A nanobody against an archaeal trans-aconitate 2-methyltransferase

The surface this nanobody covered on its target, an archaeal trans-aconitate 2-methyltransferase, was made mostly of loops, with exposed aromatic rings set among charged side chains. All the complexes we will look at were computer models, so both structures and binding outcomes were predicted rather than measured.

The target sequence: MINTNDLTSDYIRDLNPKEVLDLGCGKGRISLMFLKKGSNVVGVDKKTNEICQKNFKFINSDILDFKIDKKYDLIIASLVLHFLEKSDAIRIIRDIKENTSENGYNLLLCLSKKDDFYKKGNFYPDLDEVKKIYSDWKIVKSTQDFTPIEEHGGLKPHRHNIVFVLAKK

The starting nanobody: EVQLVESGGGLVQPGGSLRLSCTASGMGDGAYMMGWYRQAPGNQRELAATITSGGSAYYADSVKGRFTISRDKNTVYLQMNSLKPEDTAVYYCHLWIQRSRSDESEYWGQGTQVTVSS

Numbering ran sequentially along each chain, with no antibody scheme. At the outset, the binder's CDR2 lay against target Asp116, CDR1 met Phe117 and Lys119, and CDR3 reached Phe83, Lys47 and Lys156. Each variant made one or two swaps in the working design, the best binder up to that point.

Our first variant combined Y32L in CDR1 with S53D in CDR2, and predicted binding was far weaker. Binder Tyr32 had grazed target Phe117, while Ser53 had brushed Asp116, Phe117 and Tyr118. The variant had no reliable pose. A new negative charge near target Asp116 may have been repelled, but the swaps could not be judged separately.

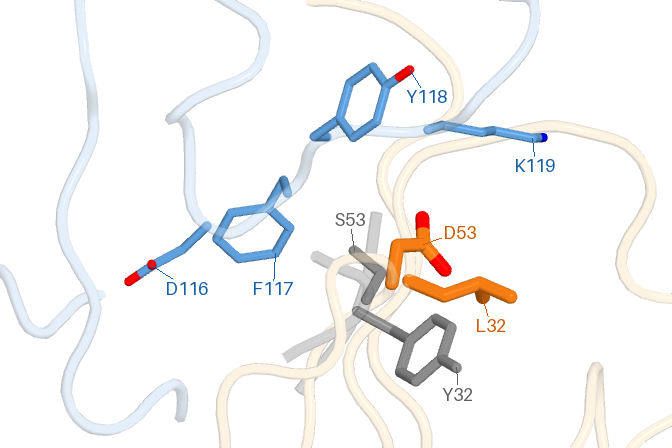
S53D and Y32L near target Asp116, Phe117, Tyr118 and Lys119, with old side chains gray, new ones orange and target residues blue. In every panel, a dashed line is a polar contact in that particular model; the discussion ignores those that don't recur across predictions.

With E106D in CDR3, the binder roughly matched the working design in the predictions. The shorter acid kept the salt bridge to target Lys156, so either length apparently served here. Glu106 stayed.

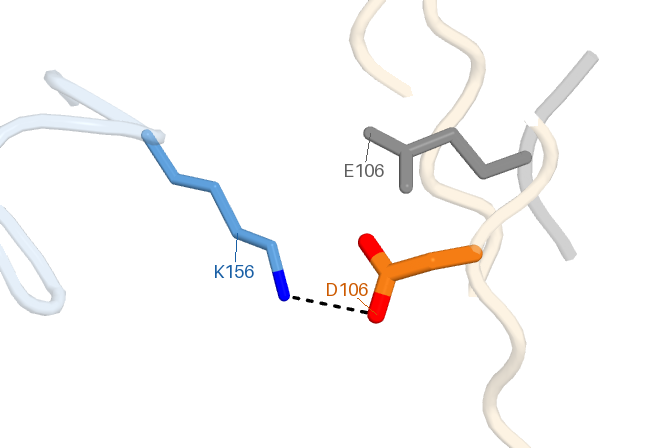
E106D beside target Lys156.

S56D, in CDR2, was expected to weaken binding severely. Binder Ser56 had hydrogen-bonded to target Asp116, and with aspartate no convincing pose emerged. Trading a hydroxyl for a carboxylate probably set two negative charges against each other.

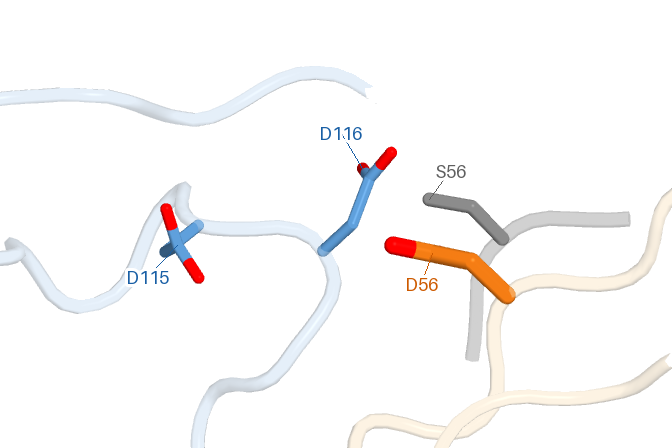
S56D beside target Asp115 and Asp116.

After M33Y in CDR1 and G54Y in CDR2, computed binding was much weaker. Binder Met33 had nestled against target Phe117, Lys156 and His158, and Gly54 had shared a backbone hydrogen bond with Asp116. The complex could not be placed with confidence, perhaps because one or both rings crowded a close fit.

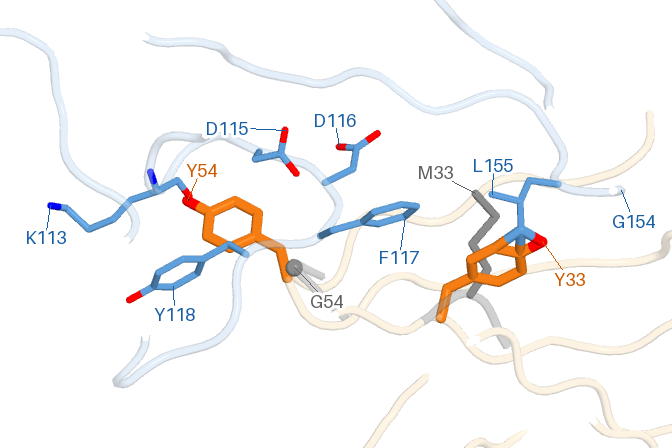
M33Y and G54Y with target residues including Asp116, Phe117 and Leu155.

Carrying Y32H and Y58L, the binder fell far below the working design in the models. Its Tyr32 had only skimmed the target, but Tyr58, in CDR2, had hydrogen-bonded to target Asp116 and leaned on Pro157 and His158. No dependable pose remained. Leucine lacks both ring and hydroxyl, a plausible cause, though Y32H may have contributed.

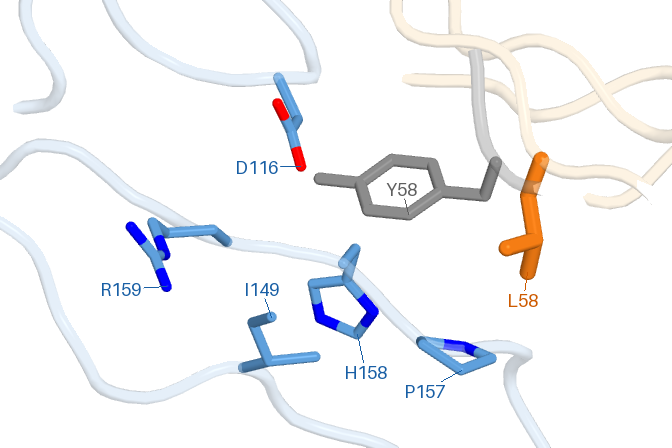
Y58L near target Asp116, Pro157 and His158.

S53H was expected to weaken binding. Where serine had made only glancing contact, histidine hydrogen-bonded to the backbone of target Phe117 and pressed against Lys119. But the pose shifted: binder Ala31 left Phe117, and framework Tyr37 traded its backbone partner, target Leu155, for Gly154. Accommodating the ring seemed to cost more than it earned.

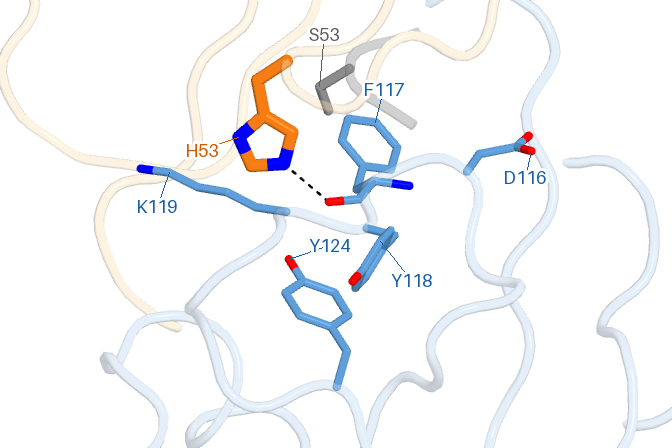
S53H near target Asp116, Phe117, Tyr118 and Lys119.

Predicted binding after T52N in CDR2 and R99E in CDR3 was far weaker, with no trustworthy pose. Binder Thr52 had bonded to the backbone of target Asp116 and rested on Phe117, whereas Arg99 had hardly reached Phe83. Either losing threonine's snug fit or reversing the charge could have been responsible.

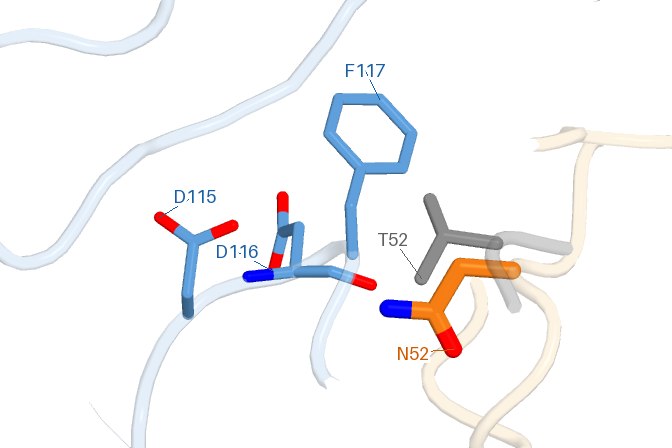
T52N near target Asp115, Asp116 and Phe117, with the variant laid onto the earlier design's pose.

With W96Y in CDR3, the binder was predicted to do about as well as the working design. Tyrosine kept tryptophan's contact with target Phe117 and added Lys156. Elsewhere, binder Ser53 gained a hydrogen bond while Thr52 lost touch with Phe117. Gains and losses apparently balanced, and Trp96 stayed.

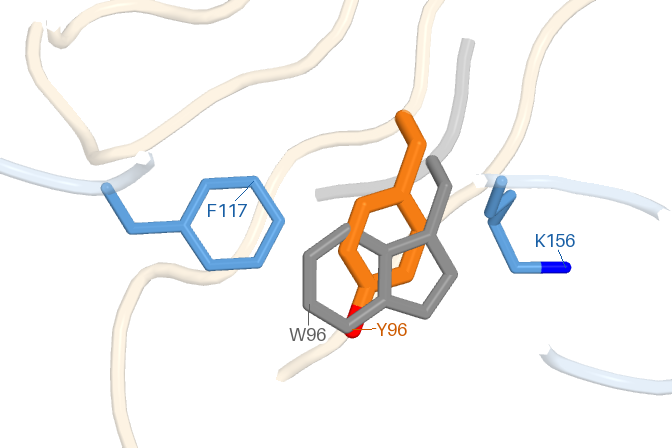
W96Y with target Phe117 and Lys156.

Y58N, paired with S100I in CDR3, was expected to weaken binding sharply. Binder Ser100 had merely brushed target Phe83, while Tyr58 had spanned Asp116, Pro157 and His158. Again, a variant lacking that tyrosine had no credible pose, which suggested that the ring mattered, although neither replacement was tested alone.

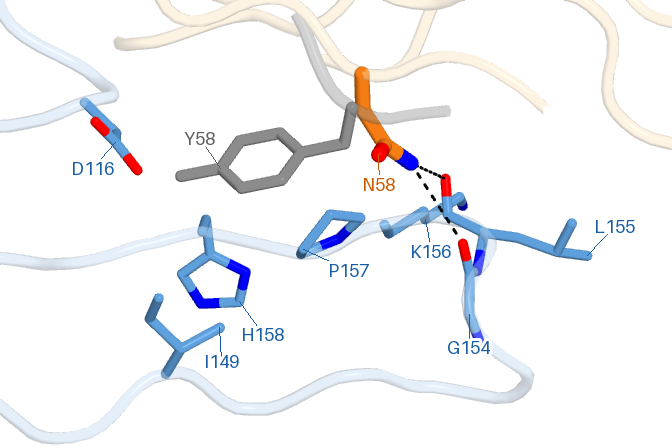
Y58N near target Asp116, Pro157 and His158.

Binding after A31I in CDR1 and S56I was predicted to be stronger. Binder Ala31 had touched only target Phe117, but isoleucine also reached His82 and Phe83. Ile56 gave up the hydrogen bond to target Asp116 and simply lay against it, and binder Ser102 gained a bond to target Asp45. Fuller hydrophobic contact with the rings was a plausible benefit, though credit could not be divided. Both swaps entered the working design.

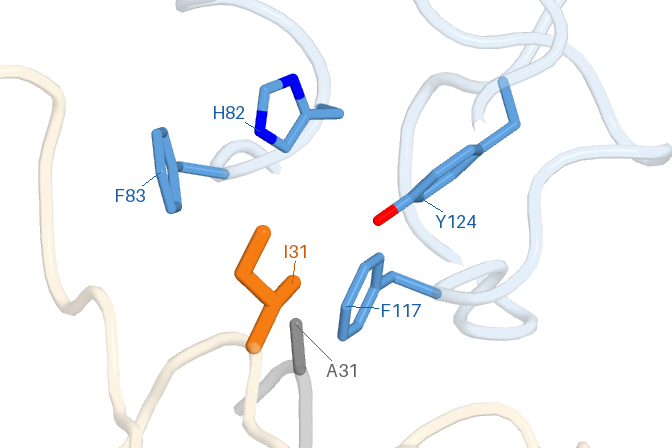
A31I among target His82, Phe83, Phe117 and Tyr124.

With A57K in CDR2, the binder underperformed this new working design in the predictions. Neither alanine nor lysine made lasting contact with the target, yet binder Met33 and Tyr58 lost target His158, and Thr52 lost its packing against Asp116. Any effect was presumably indirect.

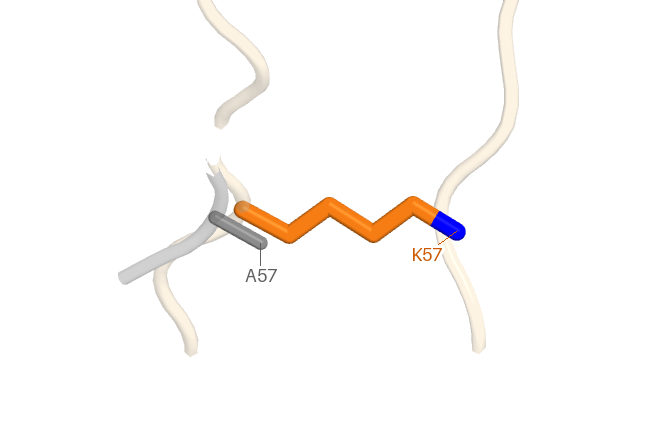
A57K, with no target residue close enough to be drawn.

D29N, in CDR1, was expected to weaken binding greatly. Binder Asp29 had formed a salt bridge with target Lys119, whereas asparagine only grazed it, along with Phe83, Glu85 and Asn122. The two side chains are similar in size, so the missing charge was the likely cause.

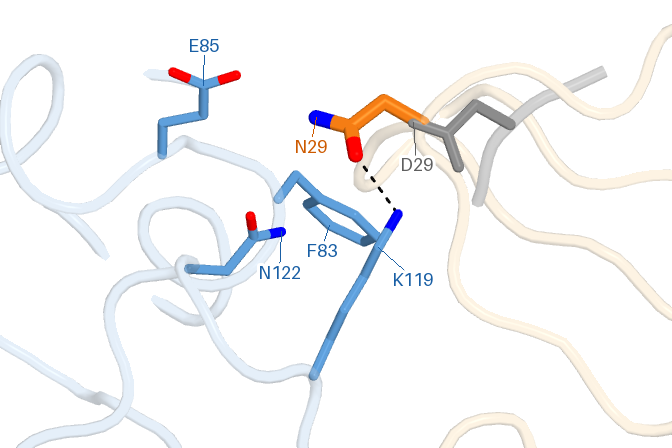
D29N near target Phe83, Glu85, Lys119 and Asn122.

After W96Y together with R101A in CDR3, modelled binding was weaker. Binder Arg101 had hydrogen-bonded to the backbones of target Gly24 and Ser78 and lain along Leu79, a region alanine could scarcely reach. Tyr96 now met target Lys156 instead of Phe117. Since W96Y alone had been neutral, suspicion fell on the lost arginine, though that comparison came from an earlier design.

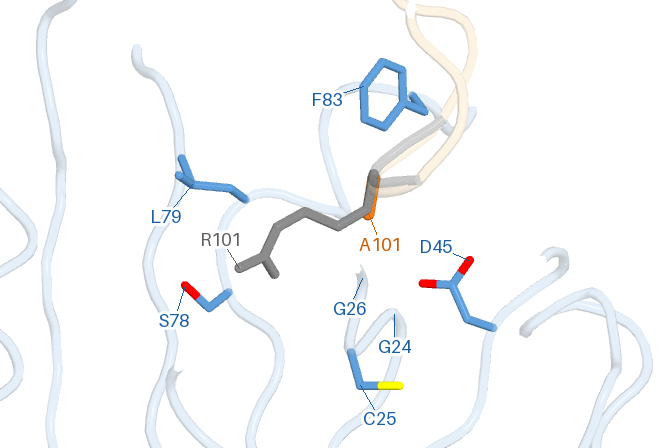
R101A near target Gly24, Asp45, Ser78 and Leu79.

With E106D tried again, the binder outperformed the working design in the models. By this point Glu106 had no stable target contact, and aspartate restored the salt bridge to target Lys156. Binder Tyr37 also regained its bond to the backbone of target Leu155. The swap apparently paid off once there was a missing bridge to repair, and it was carried forward.

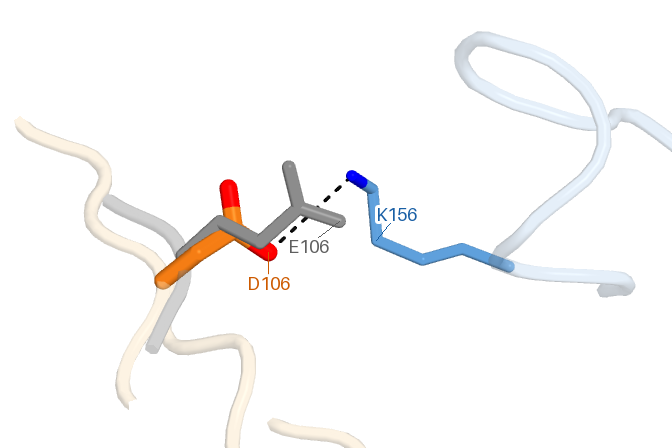
E106D beside target Lys156.

I31P was expected to weaken binding drastically. Proline kept isoleucine's contacts with target His82 and Phe117 and also touched Phe83, so local contacts did not explain the drop. Farther away, binder Tyr37 lost target Leu155 and Met33 lost Pro157. Proline's constrained backbone may have changed how the nanobody sat.

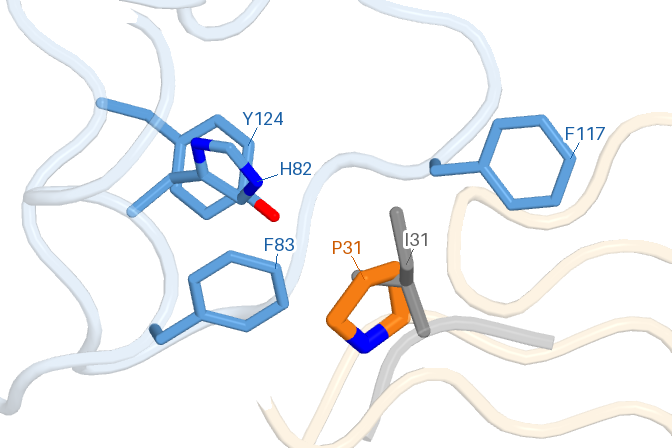
I31P among target His82, Phe83, Phe117 and Tyr124.

Predicted binding after S53N and I56S was stronger. Binder Ser53 had only skimmed target Phe117 and Tyr118, but asparagine hydrogen-bonded to both backbones. The returning Ser56 recovered its bond to target Asp116. Small, neutral hydrogen-bonding groups seemed to suit this loop, though neither swap was isolated. Both were kept.

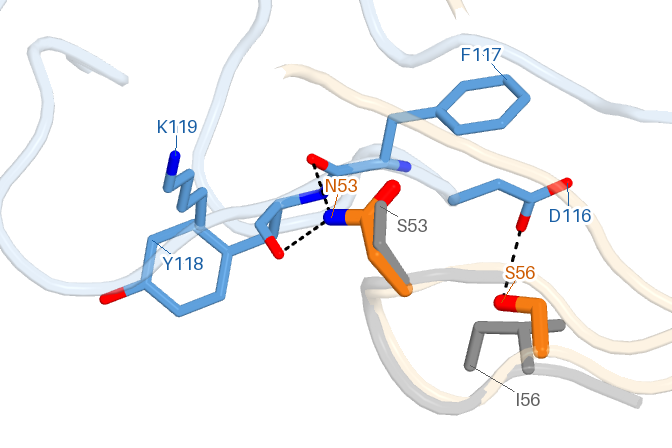
S53N and I56S along target Asp116, Phe117, Tyr118 and Lys119.

That variant was the best overall. It differed from the start by A31I, S53N and E106D, had a confidently modelled interface, and was predicted to bind far better.

Its sequence: EVQLVESGGGLVQPGGSLRLSCTASGMGDGIYMMGWYRQAPGNQRELAATITNGGSAYYADSVKGRFTISRDKNTVYLQMNSLKPEDTAVYYCHLWIQRSRSDESDYWGQGTQVTVSS

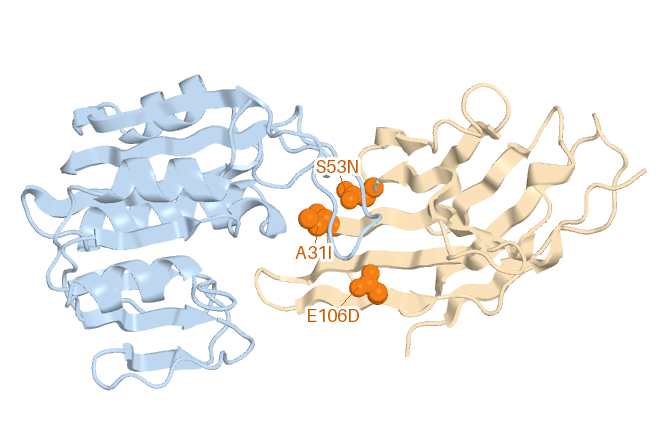
The whole final complex, with the target pale blue, the binder pale orange and side chains that differ from the start as orange spheres.

So what did this target want? The predictions favored compact, uncharged binder residues along its Asp116 to Tyr118 loop: Thr52, Asn53, Gly54 and Ser56 supplied hydrogen bonds, although isoleucine was also tolerated at 56. Beside them, aromatic Tyr58 linked target Asp116 to Pro157 and His158. Around target Phe117, they favored hydrophobic side chains at binder positions 31, 33 and 96, with Ile31 extending to His82 and Phe83. They also favored acids at binder positions 29 and 106, facing target Lys119 and Lys156, and the long Arg101 reaching the backbone at target Gly24 and Ser78.

The predictions argued against an acid facing target Asp116, and against neutralizing binder Asp29 or placing proline at 31, histidine at 53 or lysine at 57. More tentatively, because the evidence came from paired swaps, they discouraged bulky rings at binder positions 33 and 54 and the replacement of Tyr32, Thr52, Tyr58 or Arg101.